Researcher: The target is an S-protein homolog from Gossypium: MNASPINWLLSLMHLFVASEAILPRHKVDVLIYNYLQNGTDLTVHCKSKDDDLGVHLLAFRNYYEFKFRPNLFGTTLFYCSMQWDGRMHWFDIYTSERDTCTYCLWNVKPEGPCLVEYKKVTCYSWNTDA

The starting nanobody, numbered sequentially along its chain, is: QVQLVESGGGLVQAGGSLRLSCTASGYISNIHVMAWYRQAPGKERELVAAITSRGRPGYADSVKGRFTISRDNTKNTVSLQMDSLKPEDTAVYYCNAEIRLVGRPELYDFWGQGTQVTVSS

Structure prediction before any mutation:
Amino acid sequence: MNASPINWLLSLMHLFVASEAILPRHKVDVLIYNYLQNGTDLTVHCKSKDDDLGVHLLAFRNYYEFKFRPNLFGTTLFYCSMQWDGRMHWFDIYTSERDTCTYCLWNVKPEGPCLVEYKKVTCYSWNTDA
Amino acid sequence: QVQLVESGGGLVQAGGSLRLSCTASGYISNIHVMAWYRQAPGKERELVAAITSRGRPGYADSVKGRFTISRDNTKNTVSLQMDSLKPEDTAVYYCNAEIRLVGRPELYDFWGQGTQVTVSS
């Protein structure tokens, strides 16, 4: 049961600006598009600490979409394998430390994934461990 | 092989302080998150505090303002400074780390064996 009505309201108002621990977490939408080349299928497999999102086969310019709420501890990380032509690549598709997008659109190119935002594209290299 | 070794547990009076330490050793490429969990008798294990590789901490509501998590990436060590301890903080405290091994891209969870913290009134 909540605190007294006034105490509850003041807590929400004062902490509305200051703390994410009291407010609902923002929902994040991740889209992963196959931008390799025509005729090349992309196999995507994304995981987090607690989730295995399964294997998805994407034809050129098709996409896979998943949604989540970042954890309250700021430690959310999803990493994906990206496989085509017999070669596997890895990338951290979302991390709470790096990403501020709530709609995170990724174009996967051979050189690496590119995050597409309003009038800005940021491209990353593949994780080197794979 | 990765090993997480905890230290610093013990018996302390209410209002007192303890500092837990945990060091990860082994064939480690990097450590994403280091964390402390605790489990009291008859209760489920709960996350107490976590800290990212860039030093961003997070805390359970029950310990905010009393506990401070810190991390030394050069030693792969996480510490939990526990101040203003209460009897309800009595639990086994477990170190946890999300680790990438050398040559592997996946994250794996590793756990310490646990260290007992007992807070008497």

Modeller: All structures and changes in binding here are computed, with none measured.

Researcher: What does E to Y at position 98 do, in the binder's CDR3?

Modeller: Predicted affinity increases greatly, and this variant becomes the parent. E98 forms a salt bridge with target K49, whereas Y98 packs against that lysine and hydrogen bonds to its backbone. Lysine has a long hydrocarbon stem that suits an aromatic ring, and binder D109 already offers it a negative charge, so the glutamate may be redundant.

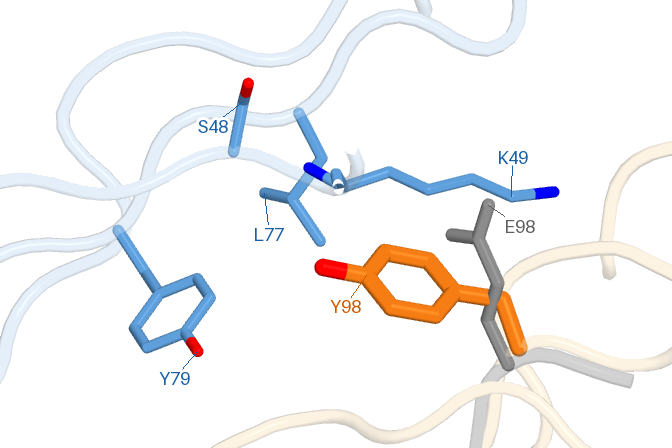
E to Y at position 98 near target K49, with the old side chain gray, the new one orange and target residues blue. Dashes in these pictures mark polar contacts in a single prediction; only those that persist from model to model count as bonds in the text.

Researcher: What about V to S at position 33, Y to E at 98 and V to R at 102?

Modeller: Binding is predicted to diminish sharply, so the parent stays. E98 lies against target K49 without the backbone hydrogen bond. In CDR1, S33 still meets target T75, while R102 loses valine's faint contact with target A130. Reversing the earlier gain is the likeliest cause, though the others may contribute.

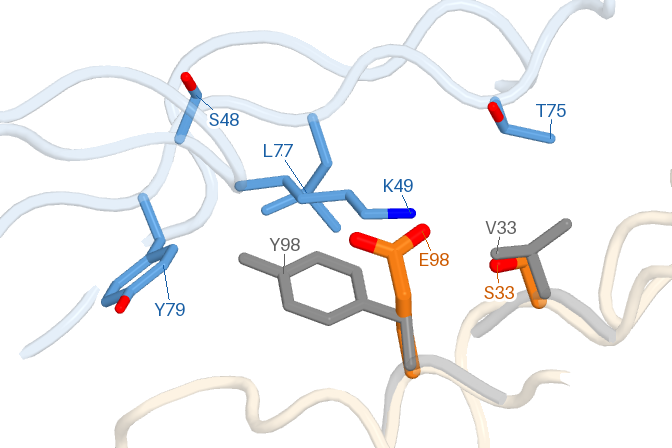
Y to E at position 98 and V to S at 33, with target K49 and T75.

Researcher: Suppose we combine R to G at position 54, R to K at 56, R to S at 104 and P to G at 105.

Modeller: This is expected to be a stronger binder, and it becomes the parent. In CDR2, G54 keeps the backbone hydrogen bond to target E97, which needs no side chain. K56 loses arginine's bond to the backbone of target S96, S104 stays peripheral, and G105 gives up proline's packing on target W90. Meanwhile binder E106 and the L107 backbone gain hydrogen bonds to target Y79. A more flexible CDR3 may settle better there, but no substitution can be credited alone.

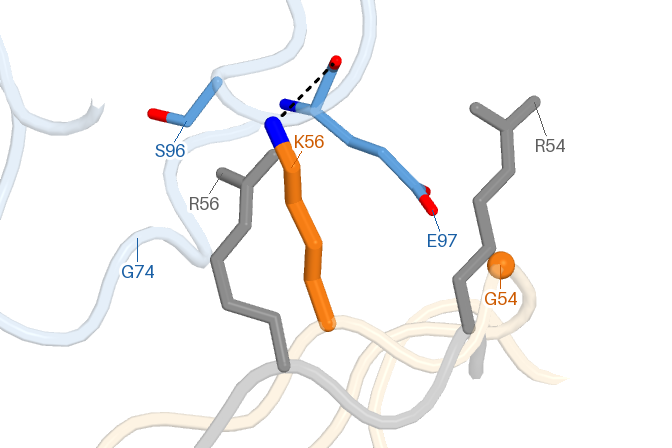
R to K at position 56 and R to G at 54, with target S96 and E97.

Researcher: And V to I at position 33, S to R at 53 and V to R at 102?

Modeller: The set is predicted to be very harmful, and we keep the parent. I33 rests on target T75 as valine does, the arginines only graze target E97 and D129, and binder E106 stops packing on target Y79. Neither new charge finds a salt bridge, but these modest contact changes hardly explain the size of the drop.

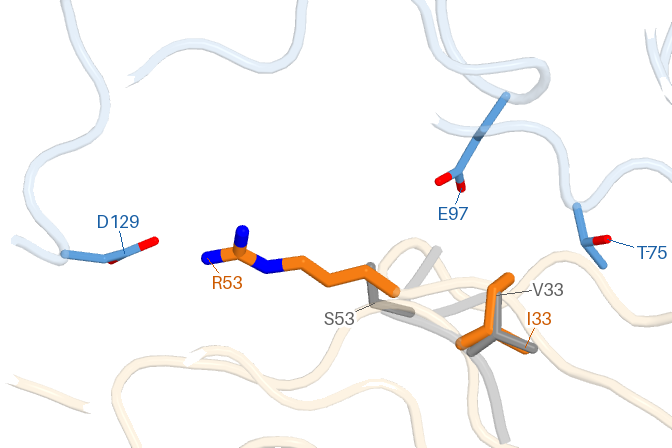
V to I at position 33 and S to R at 53, with target T75 and E97.

Researcher: How about S to P at position 53, G to D at 54, K to T at 56 and R to L at 100?

Modeller: By the model, it is far less likely to bind, so the parent stands. No reliable pose emerges, leaving only inference. Leucine cannot reproduce the salt bridge from R100 to target D92, and D54 would bring a negative charge close to target E97.

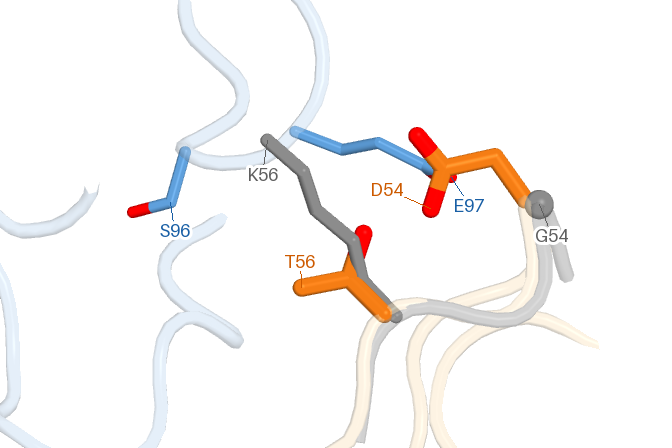
K to T at position 56 and G to D at 54, laid onto the parent's pose near target S96 and E97.

Researcher: What happens with Y to F at position 98, V to P at 102 and G to S at 105?

Modeller: Predicted affinity decreases, and the parent is retained. F98 still packs on target K49 but lacks the hydroxyl to bond with its backbone. P102 stays marginal and S105 gains packing on target W90, while binder E106 loses its packing and L107 its backbone bond at target Y79. The hydroxyl plausibly matters, though the loop substitutions confound the comparison.

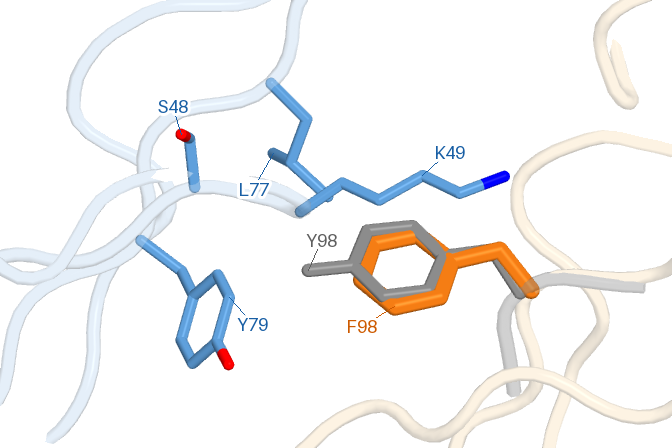
Y to F at position 98, with target S48, K49 and Y79.

Researcher: Take G to H at position 54, Y to E at 98 and G to R at 105.

Modeller: That is expected to be a much weaker binder and is not carried forward. H54 packs and hydrogen bonds with target E97, and R105 lies against target M88 and W90 while pairing with D129. However, E98 trades tyrosine's backbone bond for a salt bridge to target K49, and binder E106 loses packing on target Y79 and W90. The new charge pairs apparently cannot compensate.

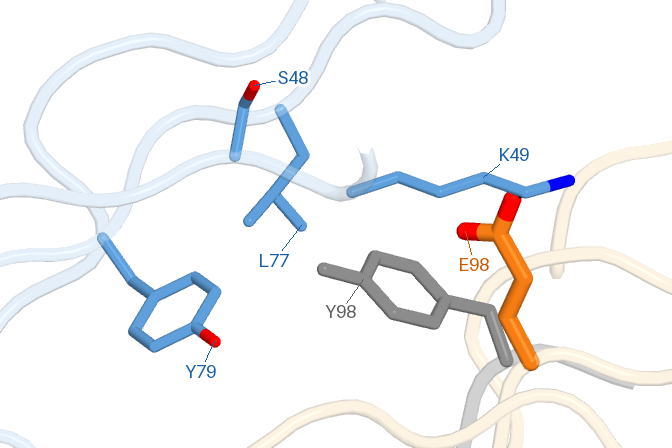
Y to E at position 98, with target K49, L77 and Y79.

Researcher: Next is V to I at position 33, S to G at 53, G to K at 58 and E to S at 106.

Modeller: Predicted affinity falls steeply, leaving the parent in place. I33 and G53 change little in their contacts, and K58 gains packing on target F73. S106 still touches target Y79 but loses glutamate's hydrogen bond to it, the salt bridge to K47 and the packing on W90. Binder D109 also stops packing on target K49. Short, neutral serine is probably a poor replacement here.

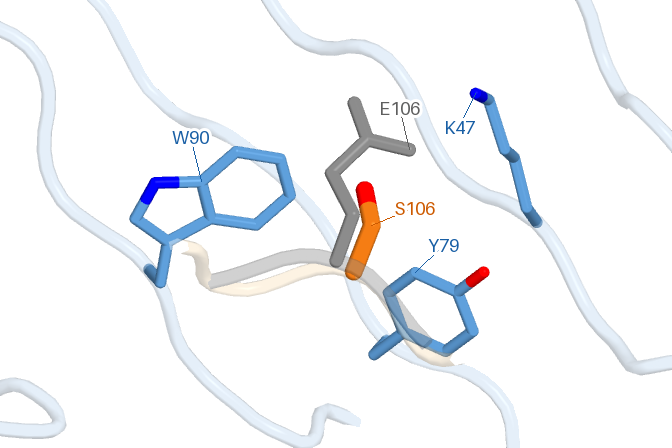
E to S at position 106, with target K47, Y79 and W90.

Researcher: What of H to Q at position 32, V to I at 33 and I to G at 99?

Modeller: Together they are predicted to boost binding, giving a new parent. Q32 keeps the packing on target L77 but loses histidine's hydrogen bond to the T75 backbone. I33 still rests on target T75, position 99 has no lasting contact either way, and binder E106 loses packing on target Y79. The contacts don't explain the gain, and since I33 also appears in unfavorable variants, it cannot simply take the credit.

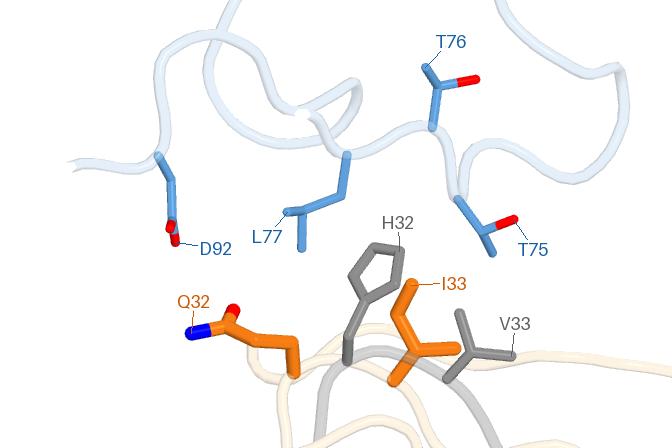
H to Q at position 32 and V to I at 33, with target T75 and L77.

Researcher: Consider G to N at position 55, Y to V at 59, R to L at 100 and D to N at 109.

Modeller: The variant is much less likely to bind, by the model, and is dropped. Its placement on the target is uncertain. In the parent, positions 55 and 59 only brush the target, whereas R100 and D109 form salt bridges with target D92 and K49. Removing those charges is the more plausible cause.

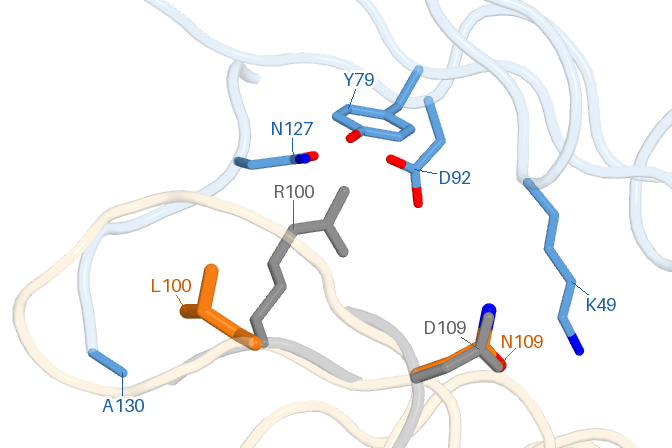
R to L at position 100 and D to N at 109, laid onto the parent's pose near target D92 and K49.

Researcher: And Q to N at position 32, Y to F at 59 and L to W at 107?

Modeller: These are predicted to diminish binding greatly, so the parent holds. N32 and F59 keep similar contacts. W107 packs on target L77 and Y79 and hydrogen bonds to D92, but loses leucine's backbone bond to Y79. The binder shifts, and although its S53 gains a bond to target E97, its N96 and E106 lose theirs to target K49 and Y79. The bulky indole may force that movement.

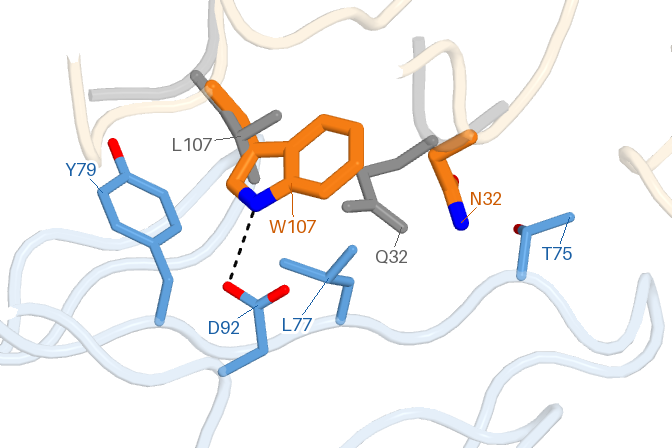
L to W at position 107 and Q to N at 32, with target L77, Y79 and D92.

Researcher: What follows from G to V at position 58, Y to H at 59, G to P at 105 and E to Y at 106?

Modeller: Predicted affinity decreases greatly, and the parent is unchanged. V58 and P105 gain packing on target F73 and W90, while H59 loses its faint contact. Y106 lies against target Y79 and W90 without glutamate's K47 salt bridge or Y79 hydrogen bond. Binder Y37 and N96 also lose their bonds to target K49. Extra packing seems a poor exchange for these polar interactions.

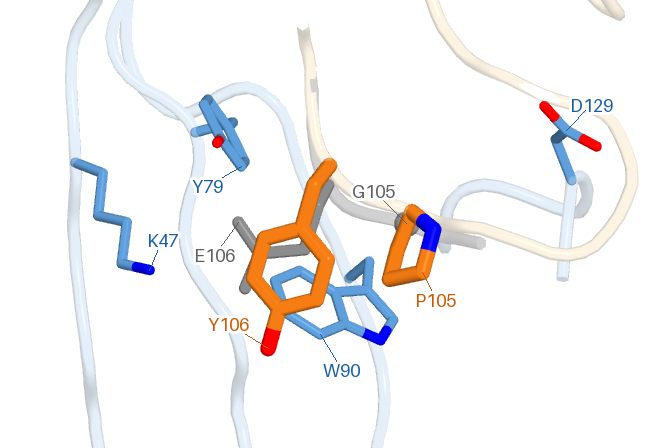
E to Y at position 106 and G to P at 105, with target K47, Y79 and W90.

Researcher: What does L to Y at position 107 do alone?

Modeller: It is predicted to be harmless, with no clear gain, so leucine stays. Y107 keeps the packing on target L77 and Y79 and reaches D92, exchanging the backbone bond to Y79 for a hydrogen bond to D92. Binder E106 regains packing on target Y79. The trades appear to balance, so an aromatic ring can fit here.

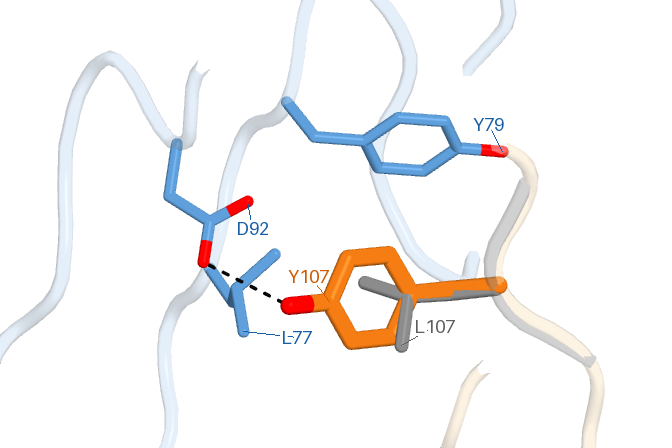
L to Y at position 107, with target L77, Y79 and D92.

Researcher: How do I to S at position 33, G to L at 58, N to L at 96 and Y to P at 98 fare?

Modeller: We expect a far weaker binder and keep the parent. There is no trustworthy pose, but L96 and P98 remove side chains that hydrogen bond with target K49. Proline may also distort the start of CDR3.

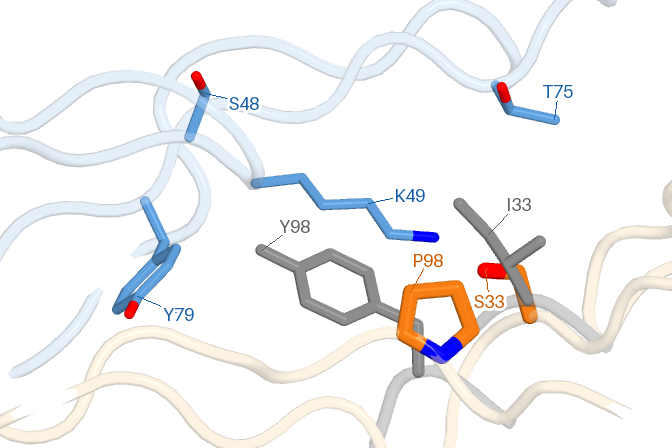
Y to P at position 98 and I to S at 33, laid onto the parent's pose near target K49 and T75.

Researcher: And G to R at position 55, Y to R at 59, R to P at 100 and E to M at 106?

Modeller: The combination is predicted to be highly harmful and is set aside. The model cannot place it with confidence. P100 and M106 lack the charges that pair with target D92 and K47, a likely cause, though the added arginines may also interfere.

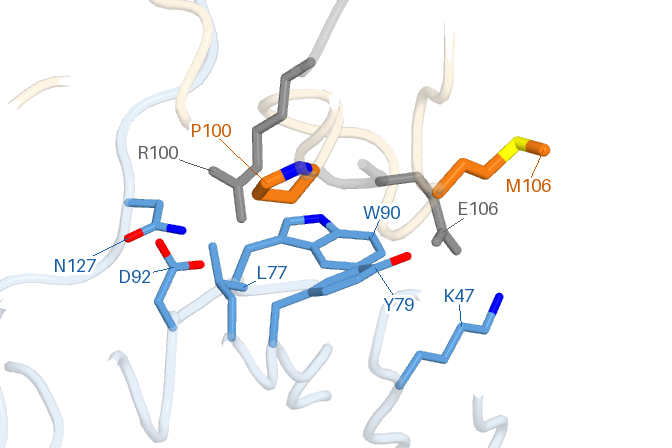
R to P at position 100 and E to M at 106, laid onto the parent's pose near target D92 and K47.

Researcher: Which design is best overall?

Modeller: The current parent, carrying Q32, I33, G54, K56, Y98, G99, S104 and G105. Its modelled interface is confident, and its predicted affinity far exceeds the starting design's. Its sequence is: QVQLVESGGGLVQAGGSLRLSCTASGYISNIQIMAWYRQAPGKERELVAAITSGGKPGYADSVKGRFTISRDNTKNTVSLQMDSLKPEDTAVYYCNAYGRLVGSGELYDFWGQGTQVTVSS

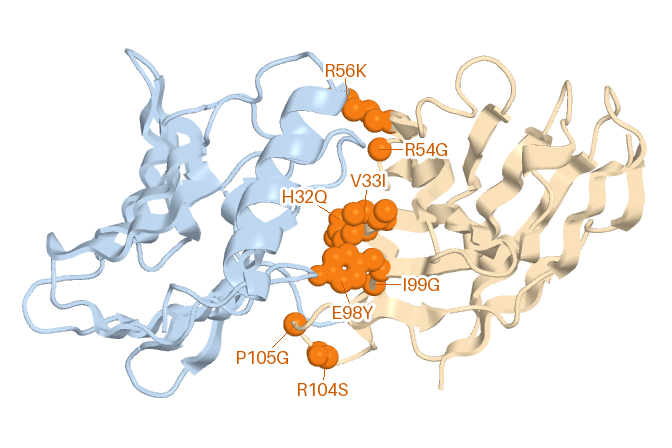
The final complex, with the target pale blue, the binder pale orange and side chains that differ from the start as orange spheres.

Researcher: What does this target want from a binder?

Modeller: The predictions favor surrounding target K49 with hydrogen bonds from binder Y37 and N96, a negative charge at 109 and tyrosine at 98, the only gain traced to a single substitution. They also favor arginine at 100 for target D92, and glutamate at 106 for target K47, Y79 and W90, though that evidence comes from combined substitutions.

Leucine or tyrosine at 107 suits target L77 and Y79. Binder Q32 and I33 cover target L77 and T75, framework L47 and A60 meet target F73, and T52 and the G54 backbone engage target E97.

The predictions argue against glutamate at 98, removing the charge at 100, 106 or 109, and adding packing at the expense of these polar contacts.